Editing a nanobody against bacteriophage lambda head decoration protein D

The starting design was a 126-residue nanobody (VHH) that sat against bacteriophage lambda head decoration protein D mainly through its CDR2 and CDR3 loops. All structures here were computed, and every effect on binding was judged from a predicted interface rather than measured.

Target sequence: MTTFTEVPRAGAFLLSEGNGSISREKITVVAGDVMPAGQVLGKITASGKLTAYNNAATDGSEAAVGILYGPLEASTDDRIAVAIVRVAEVEEAALTGFDEAARADLAAWLVICR

Starting nanobody sequence: QVQLVESGGGPVEAGGSLRLSCAASGRIDDDYVFAWFRQAPGKEREFLSVLLGDFVLTSIADSVKGRFTMSRDPAKITVYLQMNGLKPEDTAVYYCAAVRFDYSRPLLGPSDYDDWGQGTQVTVSS

Here is the predicted structure of the unmutated complex.
Amino acid sequence: MTTFTEVPRAGAFLLSEGNGSISREKITVVAGDVMPAGQVLGKITASGKLTAYNNAATDGSEAAVGILYGPLEASTDDRIAVAIVRVAEVEEAALTGFDEAARADLAAWLVICR
Amino acid sequence: QVQLVESGGGPVEAGGSLRLSCAASGRIDDDYVFAWFRQAPGKEREFLSVLLGDFVLTSIADSVKGRFTMSRDPAKITVYLQMNGLKPEDTAVYYCAAVRFDYSRPLLGPSDYDDWGQGTQVTVSS
């Protein structure tokens, strides 16, 4: 018997989104470790670049601003990626790093976690 | 420079239904966001639903969950709020709001919208 393990697919957390490019943006993620699709992201105020949301941070990334659309490989360079940043419904059970503070932050942009 | 006129409010018995209409006019294009809010006496305006293009989102708050549906006519000049299973707690002034979509502006709060209708009173009796 063969057991299969699937990694989160790009957009698997996404239940609905706005037309065209309304919900998605190309963003820059700082160099760092691998991130799965569905990673909640915060923005570092000084650079405008995104990193994993961390409610305990003090650099701006303590505020959730988006959700990583597809998986991101580890890199020593900043990485271009796509994030869901507005006008979408998402399945909260499929998100990484999600907490109640992130729910409130995302709701302001009509990213509604169900 | 968008004018919004709500209609369809009024008294209704508990358990009843109403469909509110919001007629929009002025310089409207495909980038406009429409929303419904309500304001009960002594309360702040409460977000109910939003529509942009084909995207419709309705509040998941337990107080309204599953009872309200927002829609738009095919010509996109009138938006609706269908309200079913009305309760006395739904008594409020209901407002239609609009704003031109701006990638840098959030959309959940009343301060995020530029244009407002006069409101229509919904009164639900027990």

Residues are numbered sequentially along each chain, not by an antibody scheme. The binder's Phe47, Val50, Leu57 and Leu107 gathered around target Leu110. CDR2 also reached the target loop around Ser16, while CDR3 spanned from target Ile22 and Arg86 to the helix at Ala107 to Trp109.

Round 1 combined F55Y and L57V in CDR2. Phe55 had lain against target Ser16, Glu17, Gly18, Val87 and Ala88, and Leu57 against target Glu89, Leu110 and Ile112. The pair performed about the same as the start in silico and was not kept. Tyr55 hydrogen-bonded to Ser16, but the shorter Val57 no longer reached Leu110, and binder Tyr103 lost a backbone hydrogen bond to target Arg86. Gains and losses may have cancelled.

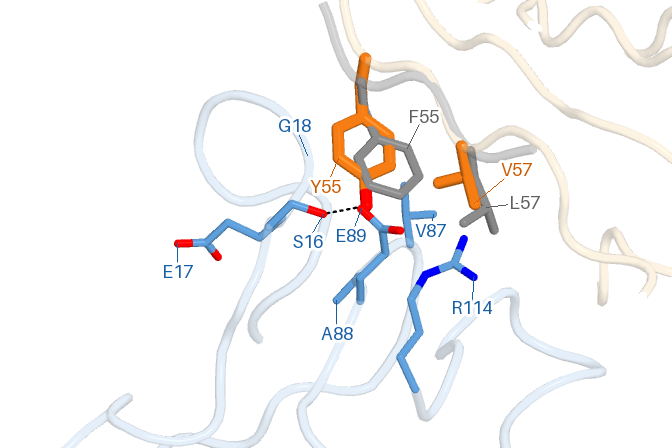
F55Y and L57V, with old side chains in gray, new ones in orange and target residues, including Ser16, Val87 and Glu89, in blue. In every panel, a dashed line is a polar contact in that particular model; the discussion ignores those that don't recur across predictions.

Round 2 made F55Y alone, changing the ring beside target Ser16 to Gly18. It outperformed the start by a wide margin in silico and became the running best. Tyr55 kept most of the packing and hydrogen-bonded to Ser16, while binder Leu57 gained target Val87 and binder Ile60 gained target Arg114. A ring with a hydroxyl seemed to suit this partly polar patch, and L57V had probably masked that benefit.

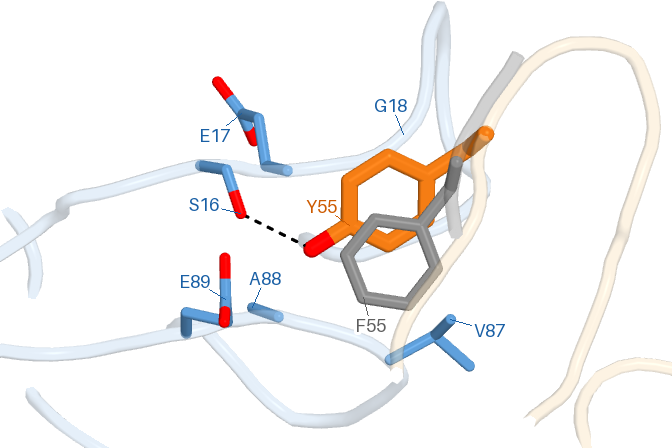
F55Y with target Ser16, Glu17, Gly18 and Val87.

Round 3 added L52W and Y103E. Leu52 had touched target Ile22, and Tyr103 had packed and backbone-bonded with target Arg86. The pair was predicted to improve binding, and both edits joined F55Y in the running best. Trp52 spread across Ile22, Arg86 and Val87, whereas Glu103 gave up Arg86 and sat near target Glu25, a like charge. The broader ring was the more plausible source of the gain, but neither edit was tested alone.

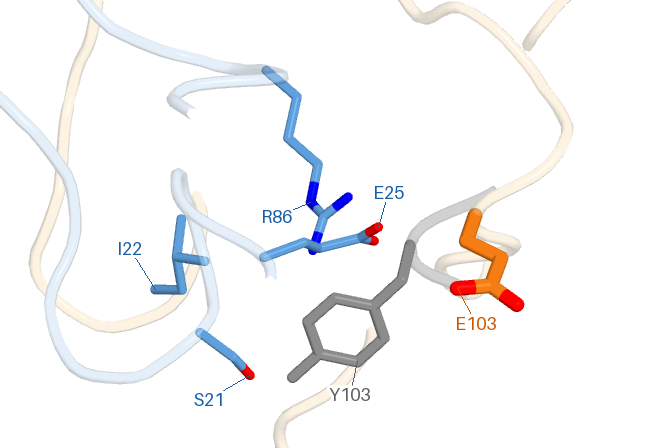
Y103E with target Ile22, Glu25 and Arg86.

Round 4 paired V50I with P106L. Val50 had rested on target Leu110, and Pro106 on target Ala108 and Trp109. The variant underperformed the running best badly in silico. Both new side chains kept those partners, but binder Leu107 and Leu108 lost their backbone hydrogen bonds to target Ala108. Proline restricts the backbone, so its removal may have loosened CDR3.

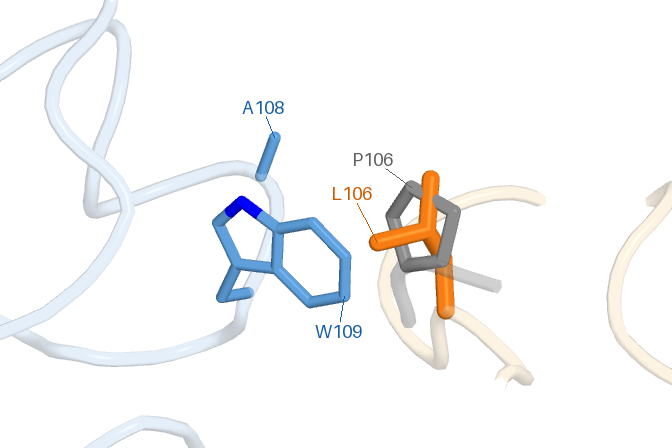
P106L with target Ala108 and Trp109.

In round 5, F101L replaced a CDR3 ring that leaned on target Arg86. The edit was predicted to impair binding. Leu101 found no steady partner, and although binder Glu103 was no longer close to target Glu25, that did not compensate. An aromatic face can stack against arginine, which leucine probably could not reproduce.

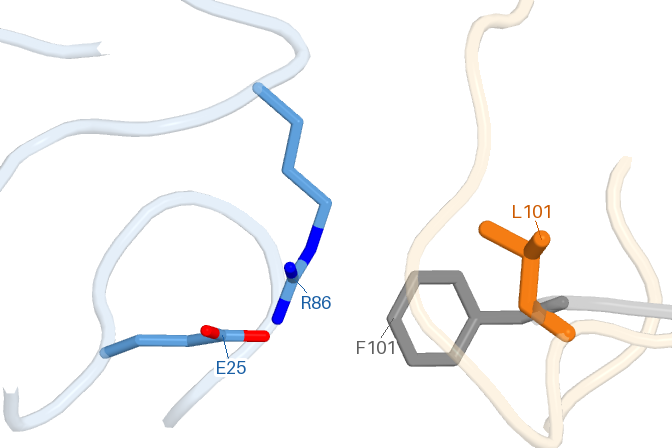
F101L with target Glu25 and Arg86.

Round 6 coupled F101L with L108M. Besides Phe101's contact with target Arg86, this involved Leu108, which had packed against target Ala107, Ala108 and Leu110 and backbone-bonded to Ala108. Binding was predicted to be severely impaired, and the complex could not be placed reliably. The drop exceeded that of F101L alone, suggesting that flexible methionine added harm in this background.

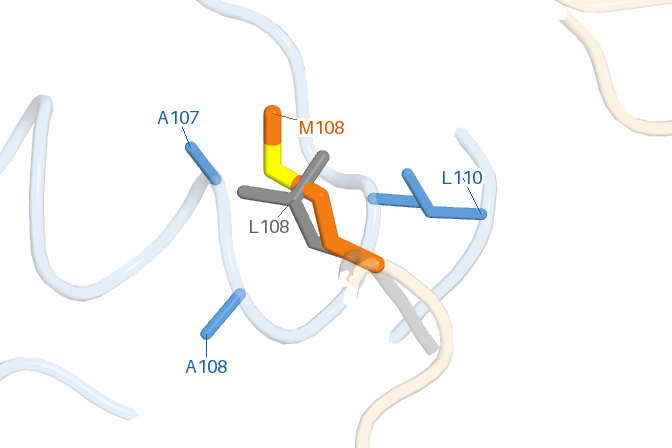
L108M with target Ala107, Ala108 and Leu110.

Round 7 tried Y55S where tyrosine had hydrogen-bonded to target Ser16 and covered the surrounding loop, Val87 and Ala88. It heavily underperformed in silico, with no trustworthy binding geometry. Serine retained a hydroxyl but lacked the ring that probably supplied both reach and packing.

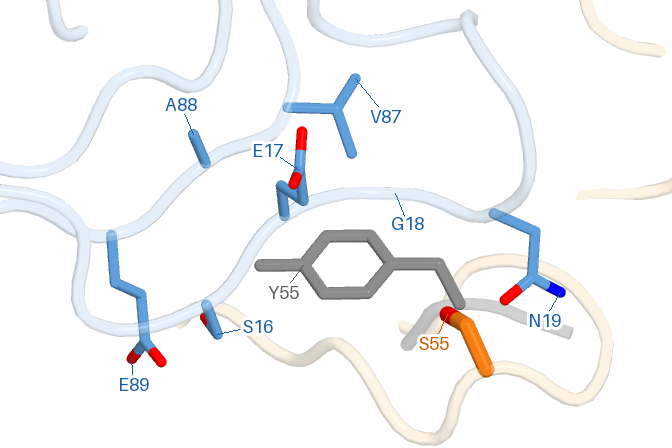
Y55S with target Ser16, Glu17, Gly18, Val87 and Ala88.

Round 8 brought together S104N and L107Y. Ser104 had only grazed target Trp109, while Leu107 had packed against target Leu110 and backbone-bonded to Ala108. The pair was predicted to impair binding greatly, and the nanobody's placement became uncertain. Tyrosine may have been too bulky there, though its effect could not be separated from the asparagine's.

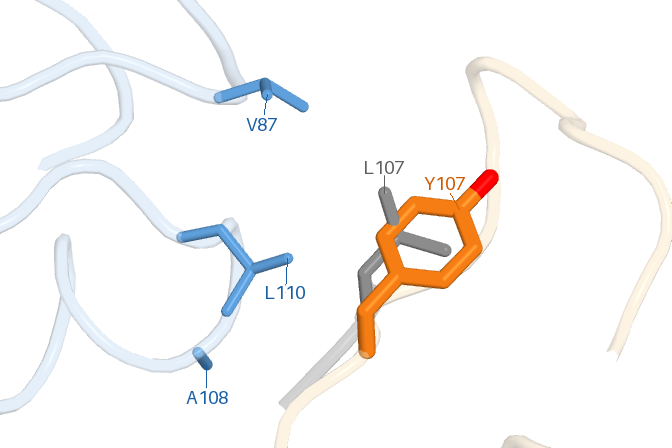
L107Y with target Val87, Ala108 and Leu110.

The edits in round 9 were L57F and L108I. Leu57 had nestled among target Val87, Glu89, Leu110 and Ile112, and Leu108 against the target helix at Ala107 and Ala108. This variant underperformed sharply in silico and yielded no dependable pose. Both positions stayed hydrophobic, which suggested that shape mattered at one or both.

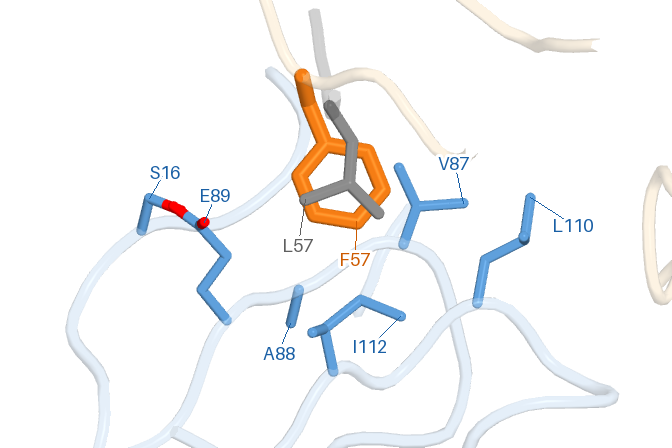
L57F with target Val87, Glu89, Leu110 and Ile112.

Round 10 combined L57Y, at that same site beside target Leu110 and Ile112, with R105V, where arginine had just brushed target Trp109. A large impairment of binding was predicted, again without a settled pose. A ring at position 57 may have fitted poorly, but valine could also have disturbed CDR3.

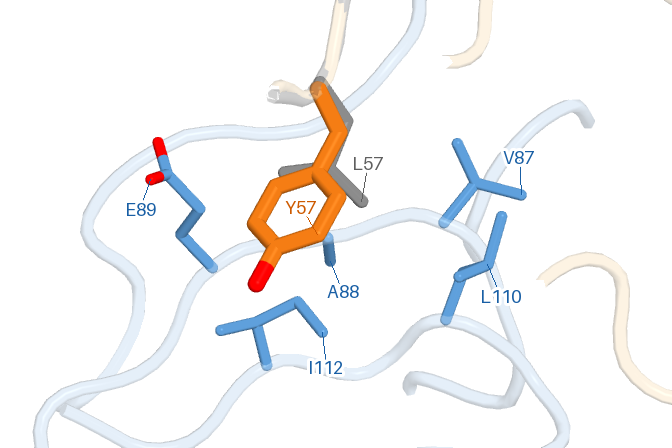
L57Y, laid onto the earlier design's pose, with target Val87, Glu89, Leu110 and Ile112.

Round 11 made the single edit L108W, replacing the leucine that met target Ala107, Ala108 and Leu110. It underperformed the running best by far in silico. Trp108 reached target Ile112 as well but lost the backbone bond to Ala108. Binder Thr58 and Ser59 formed backbone hydrogen bonds to target Arg114, while binder Ile60 lost its packing and Leu57 left target Val87. The large ring apparently shifted the interface, and the new contacts did not repay the cost.

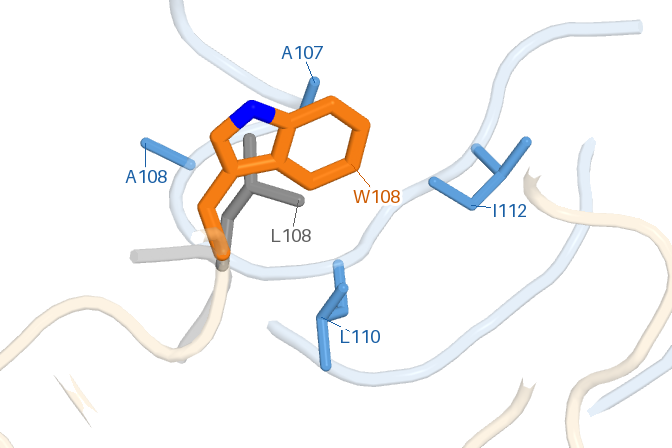
L108W with target Ala107, Ala108, Leu110 and Ile112.

Round 12 tested P106L by itself, at the contact with target Ala108 and Trp109. It was predicted to impair binding strongly. Leu106 touched the same residues, yet binder Leu108 again lost its backbone bond to Ala108. This edit was thus enough for a drop like that of round 4, supporting the idea that proline shaped the loop.

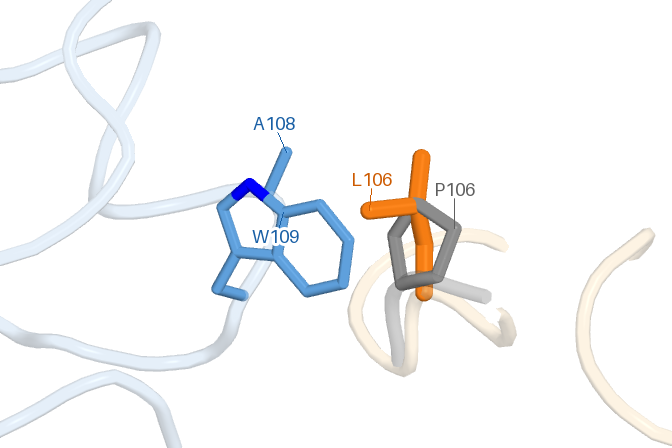
P106L with target Ala108 and Trp109.

Round 13 introduced F101K and R105Y, where Phe101 had lain on target Arg86 and Arg105 had skimmed target Trp109. In silico the pair underperformed severely, leaving the binding mode unresolved. Lysine would have exchanged a ring for a positive charge near arginine, a plausible penalty, although R105Y may have contributed.

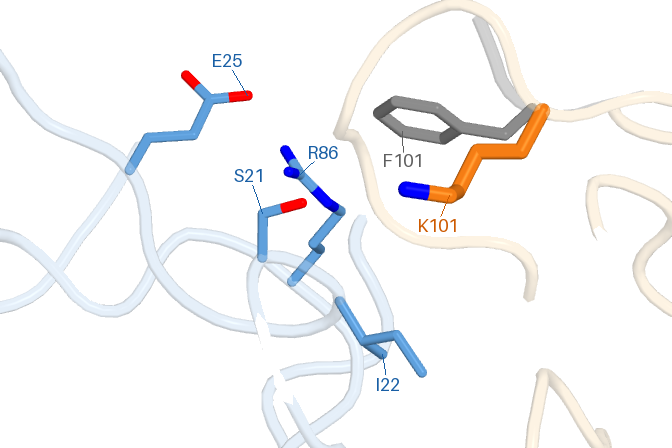
F101K, laid onto the earlier design's pose, with target Ile22, Glu25 and Arg86.

In round 14, L107I swapped in an isomer for the leucine that touched target Leu110 and backbone-bonded to Ala108. The predicted impairment of binding was large. Ile107 still touched Leu110, but neither it nor binder Leu108 bonded to Ala108. Binder Ile60 also left target Ile112 and Arg114, while binder Thr58 gained a backbone bond to Arg114. Isoleucine branches next to the backbone, which may have distorted the loop.

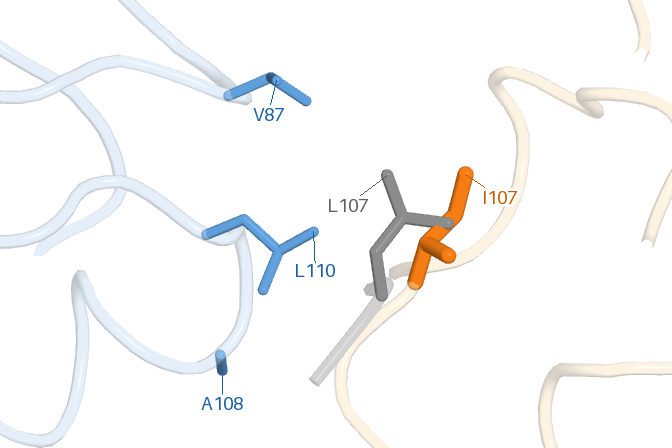
L107I with target Val87, Ala108 and Leu110.

Round 15 paired V50H with E103H. Val50 had packed against target Leu110, and Glu103 had sat near target Glu25. The variant greatly underperformed in silico, and no convincing pose emerged. A polar ring beside Leu110 may have outweighed any relief of charge repulsion, but the edits were not separated.

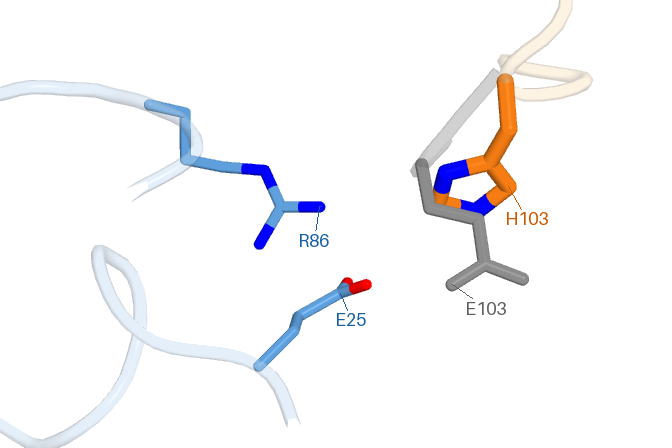
E103H with target Glu25 and Arg86.

Round 16 made L57F alone, at the site lined by target Val87, Glu89, Leu110 and Ile112. It was predicted to impair binding substantially. Phe57 picked up target Ala88 but lost Leu110 and Ile112, binder Tyr55 lost its hold on target Ser16, and binder Ile60 left target Arg114. The ring seemed to fit poorly and displace its neighbors, which could also account for rounds 9 and 10.

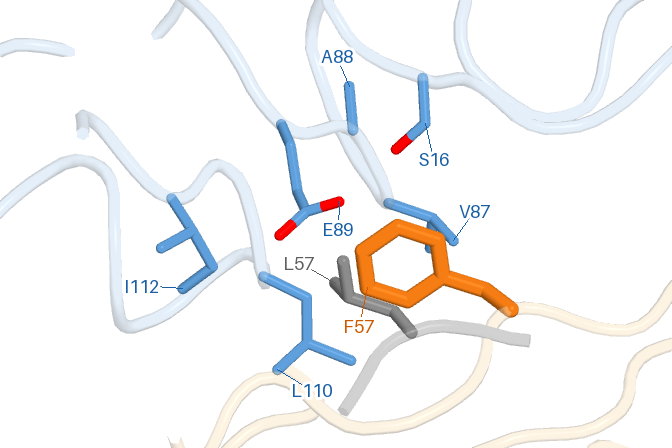
L57F with target Val87, Ala88, Glu89, Leu110 and Ile112.

The best design overall came from round 3 and carried L52W, F55Y and Y103E. It far outperformed the start in silico, though its predicted interface was only moderately confident.

Final nanobody sequence: QVQLVESGGGPVEAGGSLRLSCAASGRIDDDYVFAWFRQAPGKEREFLSVLWGDYVLTSIADSVKGRFTMSRDPAKITVYLQMNGLKPEDTAVYYCAAVRFDESRPLLGPSDYDDWGQGTQVTVSS

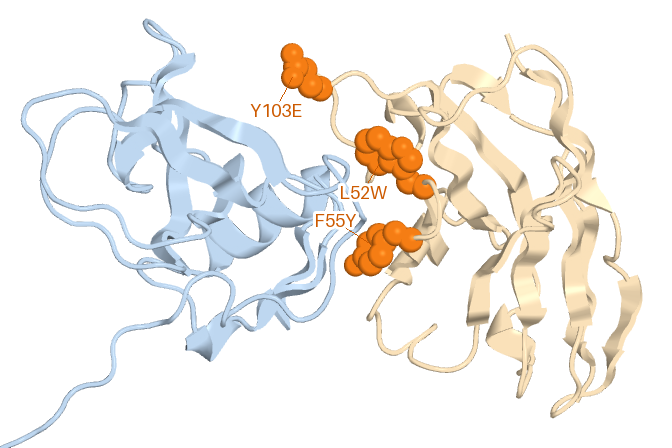
The final complex, with the target in pale blue, the binder in pale orange and the side chains that differ from the start as orange spheres.

For this target, the predictions favored aromatic side chains at the edges of a closely fitted hydrophobic center. Binder Tyr55 offered both packing and a hydrogen bond at target Ser16, and Phe101 suited target Arg86. Trp52 covered target Ile22, Arg86 and Val87, though its benefit was never isolated from that of Glu103, which remained beside a like charge. Around target Leu110, where binder Phe47 and Val50 also packed, the predictions favored leucine at binder positions 57, 107 and 108, with Pro106 apparently setting up the backbone bonds to target Ala108. They disfavored losing the rings at 55 or 101, shortening 57, putting rings at 57 or 108, and replacing Pro106 with leucine or Leu107 with isoleucine.